Substitutions in a nanobody against a DUF86 domain-containing protein

The target was a DUF86 domain-containing protein from Gammaproteobacteria.

Target sequence: MTDTGITLYLSEVTRHIDEYIHELDELSQIDSLNSRDYRAAERLLQLMTEVCIGLSKHWLKQHKSSTSSNAYQTFSELTNLGFLSEAELLSWRKIIGLRNALVHDYLNIDQSIVKTVIKKQHYITMHVFSIKAITELKKDS

Starting nanobody, numbered sequentially along the chain: QVQLQESGGGLVQPGGSLRLSCAASGSISSLDAVGWYRQPPGKQREWVATIIKDGSTIYADSVKGRFAISRDNAKNTVYLQMNDLKPEDTAVYYCNALLGGSQSWGQGTQVTVSS

Predicted starting complex, target first:
């Protein structure tokens, strides 16, 4: 990716992240989430997770000649390189697990998990990771 | 679990400045991130600014160029310098500390921008 290409990519990703975080914050302030709110929350968490996975793959590529197609393995490799703690990696296992359930097992989604992520703002972990990744990608662009 | 205490809020005229402090009960140099959030009257809490472990900073568009986040590791304190304040900056300001997957929130400090 050229300097202009990565600059445009990071600018666009930043705009999407800002939108997703704003909407997640709105949902976190709703006392009782209705079914439409839950569907919005699920989609926003999926989108935010996909953005983070994409960033993680770009980040890892700067540091290794070969990369993984597996999302969790990408975060595990960043952890092995010292960019994430073991506690952060544990959080990402749960986040990726939720994304996989939303995509592949939607009939069995436990709304209490989605509610907890929204009400406890566990998505802040995703926002912080995106900041770390974007910061690193700008250094080597 | 880090405990956080905000201070420095108050009443200020439009165009004025305030500096908020977020004092931590433990070392802030080990935290993954410290962020400022605000909740305007009758509105949702929104993200304002973040400083990450390596010292890098990022800001919401609405405050870019007017606000500056910084830290003093020796004092275990994160600051938010707010310049050119506008009525829409009126809010309760909270700090948030992230370590691993765990978060800590302060109790908030009121900022009121009014003529």
């Amino acid at each position: 990716m050229t300097d202009t290409g990565i600059t445009l990519y990071l600018s666009e990703v930043t705009r999407h992240i800002d939108e997703y975080i704003h909407e997640l914050d709105e949902l976190s302030q709703i006392d009782s989430l209705n079914s439409r709110d839950y569907r919005a929350a699920e989609r926003l968490l999926q989108l935010m997770t996909e953005v983070c996975i994409g960033l993680s793959k770009h980040w890892l590529k700067q540091h290794k000649s070969s990369t993984s197609s597996n999302a969790y393995q990408t975060f595990s490799e960043l952890t092995n390189l010292g960019f994430l703690s073991e506690a952060e990696l544990l959080s990402w296992r749960k986040i990726i697990g939720l994304r996989n359930a939303l995509v592949h097992d939607y009939l069995n989604i436990d709304q209490s998990i989605v509610k907890t992520v929204i009400k406890k703002q566990h998505y802040i972990t995703m926002h912080v990771f995106s900041i770390k990744a974007i910061t690193e990608l700008k250094k080597d662009s | 679990q880090v405990q956080l205490q905000e201070s420095g809020g108050g009443l200020v005229q439009p165009g004025g400045s305030l500096r908020l402090s977020c004092a931590a009960s433990g070392s802030i140099s080990s935290l993954d991130a410290v962020g400022w959030y605000r909740q305007p009257p009758g509105k949702q809490r929104e993200w304002v600014a973040t400083i990450i472990k390596d010292g890098s900073t990022i800001y919401a568009d609405s405050v870019k160029g007017r606000f500056a986040i910084s830290r003093d590791n020796a004092k275990n304190t994160v600051y938010l310098q707010m310049n050119d304040l506008k009525p829409e900056d009126t809010a309760v300001y909270y700090c948030n500390a992230l370590l691993g997957g765990s978060q800590s929130w302060g109790q908030g400090t009121q900022v009121t921008v009014s003529s």

Every structure and binding outcome here was computed, and none was measured.

The first candidate changed Asp32 to Asn in the binder's CDR1 loop, and the model suggested that this greatly hindered recognition of the target. Asp32 had rested against the target's Glu88 despite their shared negative charge. Removing that repulsion might have been expected to help, yet the variant could not be placed reliably, leaving no contacts to explain the loss. The starting nanobody remained the working design.

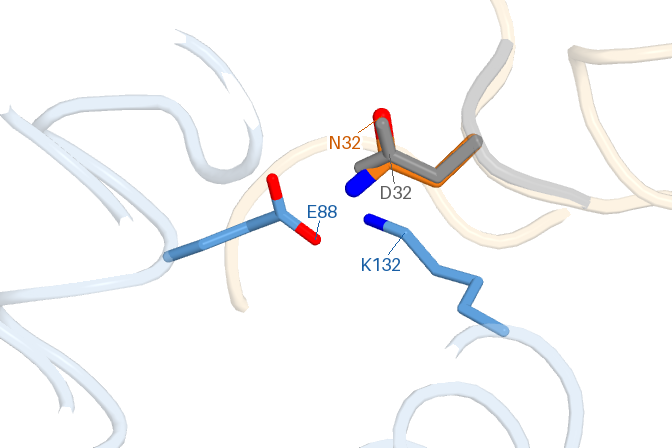
Asp32 to Asn, laid onto the earlier pose, with the old side chain gray, the new one orange, and target residues Glu88 and Lys132 blue. Dashes in these pictures mark polar contacts in a single prediction; a bond that most other predictions lack is treated as absent in the text.

Asp32 to Lys, together with Ile52 to Trp in CDR2, was a probable large impairment. Lysine could in principle complement the target's Glu88, while tryptophan added bulk where Ile52 had leaned on the target's Lys132. No dependable binding mode emerged, and neither substitution could be blamed separately.

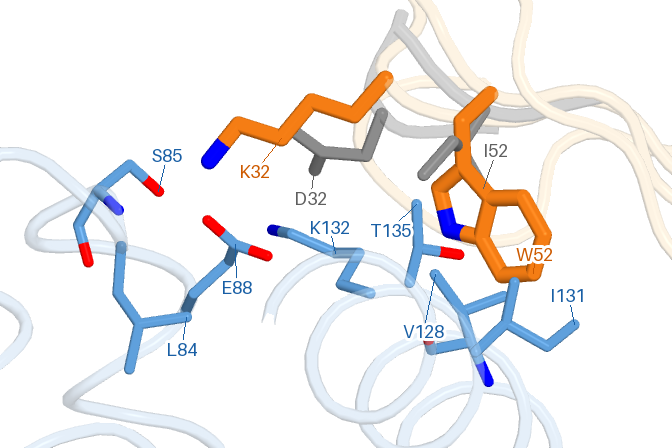
Asp32 to Lys and Ile52 to Trp on the earlier pose, near target Glu88, Ile131 and Lys132.

With Asp54 to Trp in CDR2, predicted affinity decreased. Asp54 had formed a salt bridge with the target's Lys139, although it also lay near the negative Glu136. Tryptophan instead lay against target Trp59, Phe83, Lys132 and Glu136. The added packing apparently did not repay the lost charge pair, and Asp54 stayed.

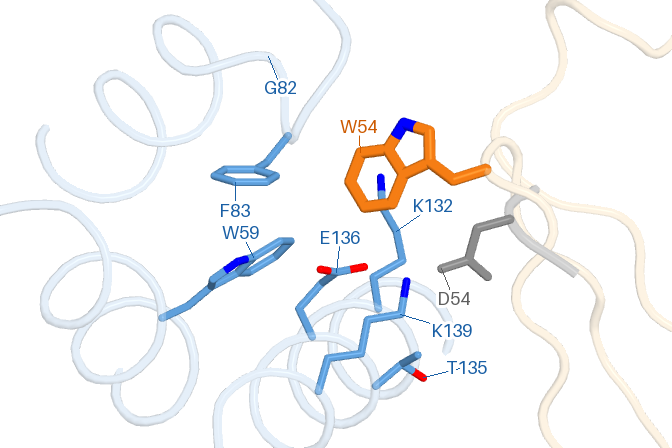
Asp54 to Trp, with target Trp59, Phe83, Lys132, Glu136 and Lys139.

The candidate combining Asp32 to Tyr with Asn96 to Tyr in CDR3 was expected to lose much of its affinity. Aromatic rings replaced smaller polar groups, one beside the target's Glu88 and one grazing its Ile124. The modelled complex was too uncertain to show why, and the pair was dropped.

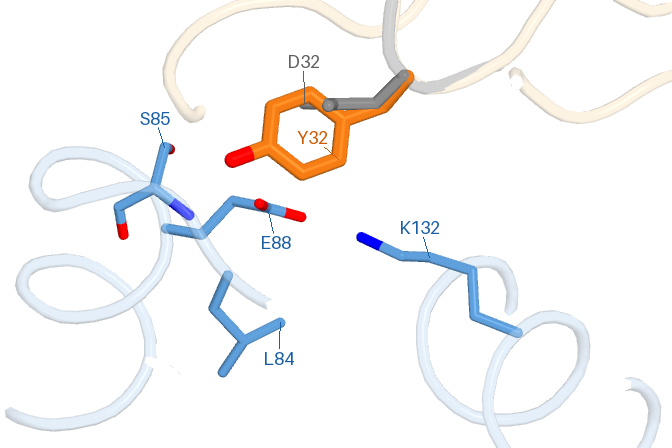
Asp32 to Tyr on the earlier pose, near target Leu84, Ser85, Glu88 and Lys132.

Once Ile52 to Gln and Leu98 to Phe were introduced, the modelled interaction weakened sharply. Gln52 exchanged packing on the target's Lys132 for contact with Ile131 and a hydrogen bond to Thr135. In CDR3, Phe98 kept the leucine's contact with target Val128 and also reached Thr125. These plausible contacts did not account for the decline, a reminder that touching more residues need not improve a design.

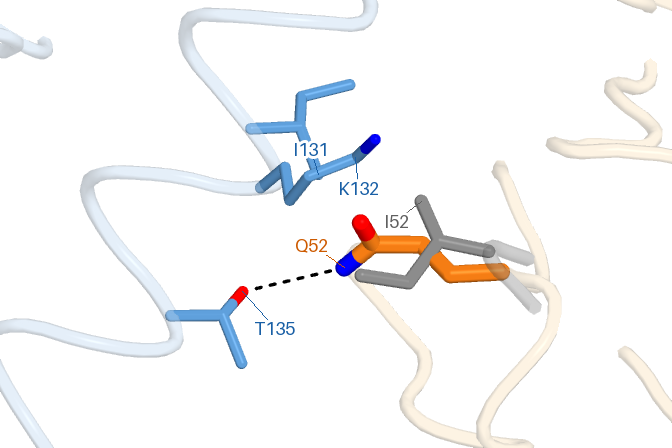
Ile52 to Gln, with target Ile131, Lys132 and Thr135.

Next came Ile52 to Leu with Gly100 to Arg in CDR3, and the predicted call was greatly reduced binding. Gly100 had only brushed the target's Ala87, Glu88, Ser91 and Thr125. A long, charged side chain may have fitted poorly there, but no trustworthy structure was available to confirm this.

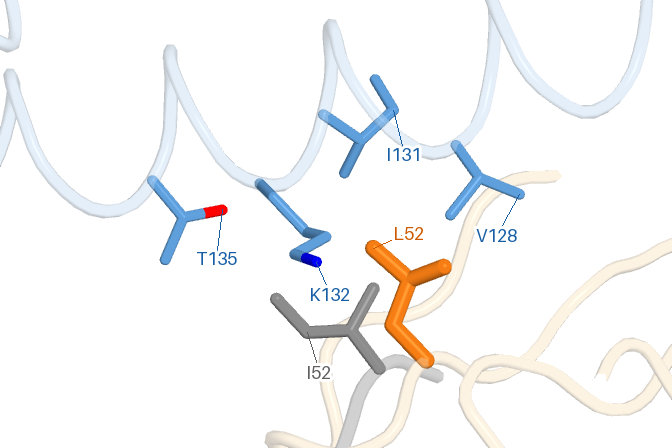
Ile52 to Leu, with target Val128, Ile131, Lys132 and Thr135.

For Gly100 to Leu alone, the model suggested severely hindered recognition. Again it found no convincing placement. Since leucine is uncharged, protruding bulk or the loss of glycine's backbone freedom seemed a likelier problem than charge. The working design was still the starting sequence.

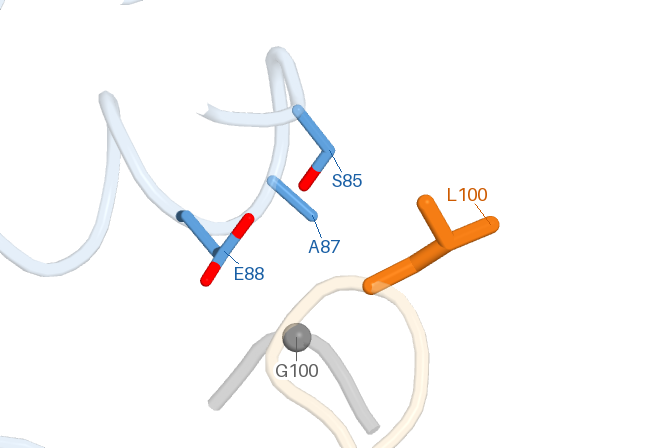
Gly100 to Leu, with target Ser85, Ala87 and Glu88.

Ile58 to Trp in CDR2, paired with Gly100 to Ala, was a probable improvement. Ile58 had touched the target's Ile131, and the broader tryptophan kept that contact while extending to Thr14 and Ile134. Ala100 settled against target Ala87. Covering more nonpolar surface plausibly helped, although this candidate alone could not divide the credit. Both substitutions entered the working design.

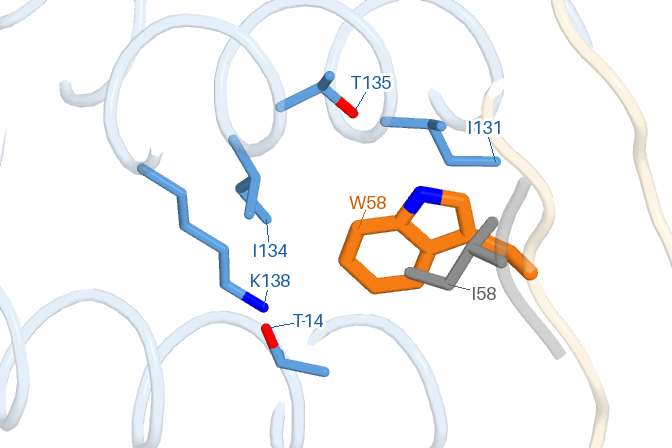
Ile58 to Trp, with target Thr14, Ile131 and Ile134.

When Ala100 was changed back to Gly, predicted affinity increased. The methyl contact with target Ala87 gave way to a hydrogen bond from the binder's backbone to target Ser91, perhaps allowed by glycine's flexibility. This became the working design. It differed from the start only by Trp58, so the previous gain could now be assigned to the tryptophan.

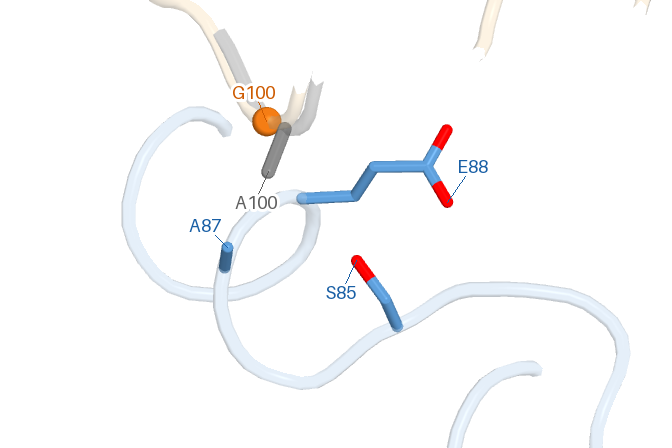
Ala100 to Gly, with target Ser85, Ala87 and Glu88.

The Gln103 to Pro variant, altered in CDR3, was expected to lose a great deal of affinity. Gln103 had hydrogen-bonded to the backbone of target Gln121 and pressed against Ile124. Proline, which cannot donate a hydrogen bond, merely skimmed that region. The binder's Trp105 gained a hydrogen bond to Gln121, but its Tyr37 lost contact with Ile124. Glutamine's reach and polar tip appeared to matter, and it was retained.

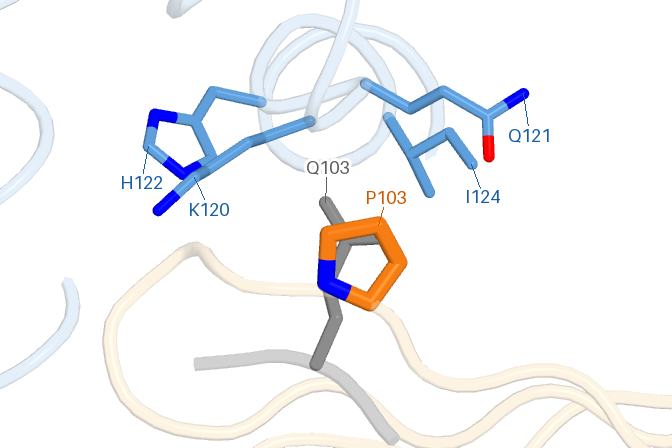
Gln103 to Pro, with target Lys120, Gln121, His122 and Ile124.

Once Ala33 to Val in CDR1 and Asn96 to Gln were introduced, the computed interaction weakened. Val33 kept the contact with target Val128 and added Lys132, whereas Gln96 found no steady partner. The binder shifted, gaining backbone hydrogen bonds through Gln44 and Arg45 but losing packing against target Glu88 and Glu26 and between its Ile52 and target Ile131. The exchange was apparently unfavorable, and neither substitution was kept.

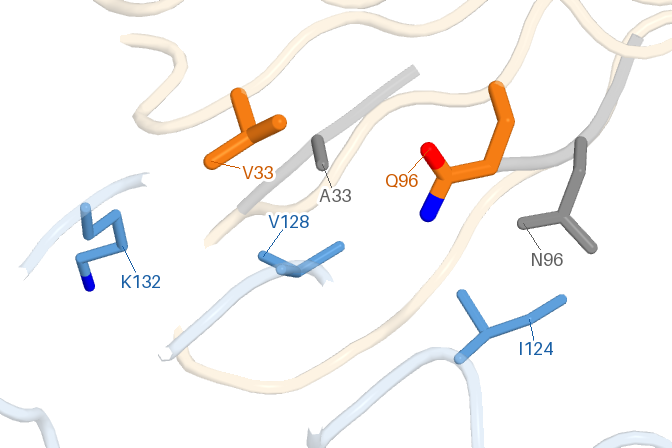
Ala33 to Val and Asn96 to Gln, with target Ile124, Val128 and Lys132.

Trp58 to Ile with Gly100 to Arg was a probable major impairment. In the working design, Trp58 had covered target Ile131 and Ile134 and hydrogen-bonded to Thr135, while Gly100 bonded to Ser91. The candidate had no reliable pose. Because it amounted to the starting nanobody plus Arg100, it strengthened the case against arginine there.

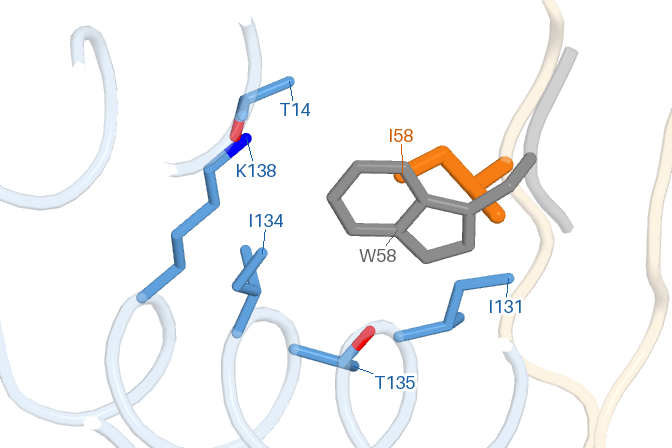
Trp58 to Ile, with target Ile131, Ile134 and Thr135.

With Ile52 to Leu and Trp58 to Leu, predicted affinity increased. Leu52 stayed on the target's Lys132 but left Ile131, while Leu58 lay across Ile131, Lys132 and Thr135 without tryptophan's hydrogen bond. The binder shifted, so that its Asp32 bonded to target Ser85, its Trp47 met Ile131, and its Gln44 packed on His22 instead of Glu26. Its Ala33 and Tyr37 lost their packing. The leucines may have let the nanobody sit better along the helix, and both were carried into the working design. Leu52 had earlier fared badly alongside Arg100, showing how a pair can conceal an acceptable substitution.

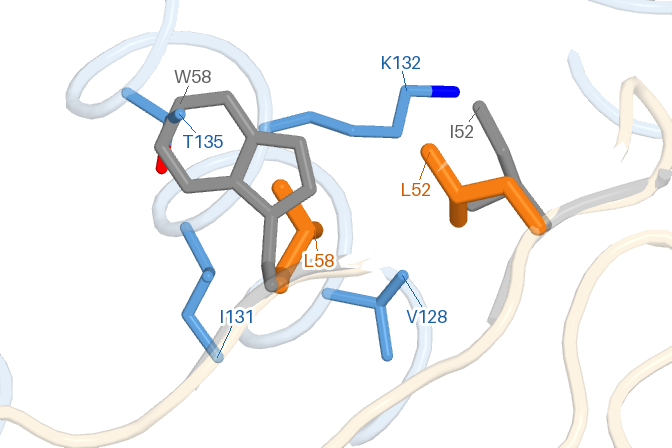
Ile52 to Leu and Trp58 to Leu, with the old binder laid onto the new pose, near target Ile131, Lys132 and Thr135.

The candidate carrying Leu58 to Gln and Gly100 to Asp was expected to lose affinity heavily. Gln58 held on only to target Ile131, while Asp100 bonded to Ser85 and touched Ala87, replacing glycine's backbone hydrogen bond, by then made to Thr125. The pose moved, and the binder's Leu98 also left Thr125. Either thinner packing or an acid placed near target Glu88 could have contributed, and the pair was discarded.

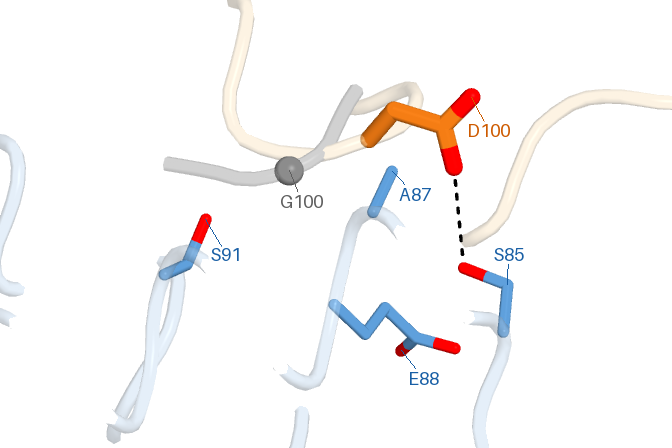
Gly100 to Asp, with target Ser85, Ala87, Glu88 and Ser91.

Once Gly100 to Pro and Gly101 to Asn were introduced, the modelled interaction persisted essentially unaltered. Pro100 traded the bond to target Thr125 for packing on Ala87 and a backbone hydrogen bond to Ser91. Asn101 also bonded to Ser91, which Gly101 had scarcely reached, while the binder's Asp32 lost its bond to Ser85. Glycine was thus not indispensable in this pairing, but the working design stayed as it was.

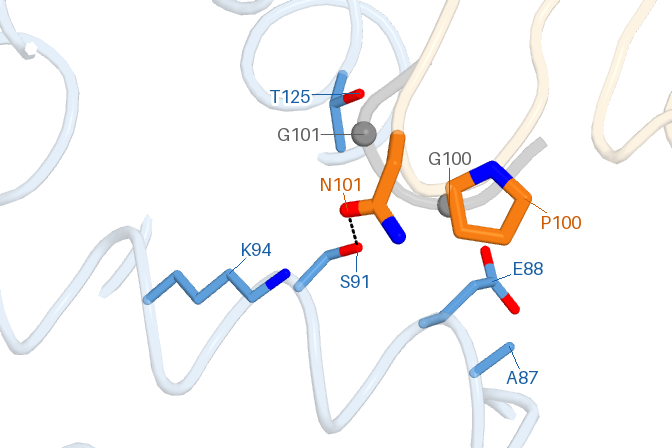
Gly100 to Pro and Gly101 to Asn, with target Ala87, Ser91 and Thr125.

For Leu58 to Lys, the predicted call was no appreciable change in binding. Lysine still lay against target Ile131 and formed a salt bridge with Asp18, but gave up Lys132 and Thr135. Elsewhere, the binder's Ala33 and Tyr37 regained their packing as its Trp47 left Ile131. Gains and losses seemed to cancel, and Leu58 was kept.

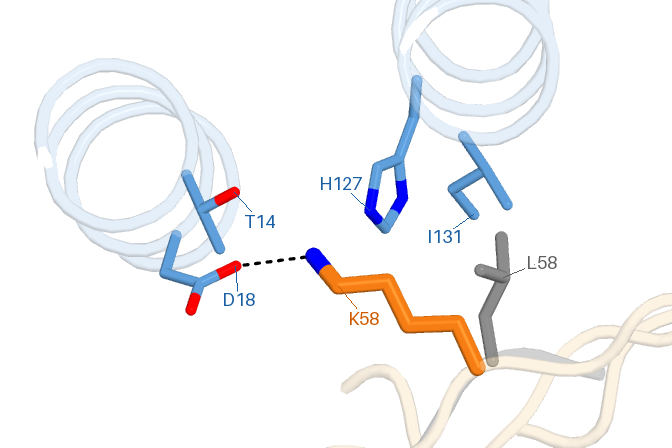
Leu58 to Lys, with the old binder laid onto the new pose, near target Asp18, His127 and Ile131.

The best design overall carried Ile52 to Leu and Ile58 to Leu. It was predicted to bind far better than the starting nanobody, through a confidently modelled interface.

Final sequence: QVQLQESGGGLVQPGGSLRLSCAASGSISSLDAVGWYRQPPGKQREWVATILKDGSTLYADSVKGRFAISRDNAKNTVYLQMNDLKPEDTAVYYCNALLGGSQSWGQGTQVTVSS

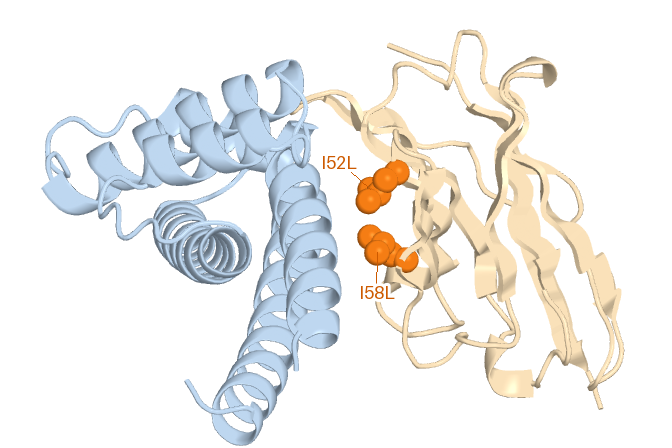
The whole final complex, with the target pale blue, the binder pale orange, and the changed side chains, Leu52 and Leu58, as orange spheres.

The predictions favored a binder that laid nonpolar side chains along the target helix from Ile124 to Thr135. The binder's Leu52, Leu58 and Trp47 covered the end around Ile131 and Lys132, its Leu98 met Thr125 and Val128, and its Gln103 and Trp105 met Ile124. Position 58 was adaptable: tryptophan improved on isoleucine, leucine paired with Leu52 did better still, and lysine roughly matched leucine.

Polar contacts surrounded this patch. The binder's Gln103 bonded to the backbone of target Lys120, Trp105 to Gln121, Asp32 to Ser85, and Gln44 to His22 and Glu26, while Arg45 formed a salt bridge with Asp25. The predictions favored keeping Asp32, Asp54 and Gln103, and a compact residue at position 100, either glycine or proline paired with Asn101. They argued against leucine or arginine at 100, proline at 103, tryptophan at 54, and replacing Asp32 merely because it sat beside another negative charge.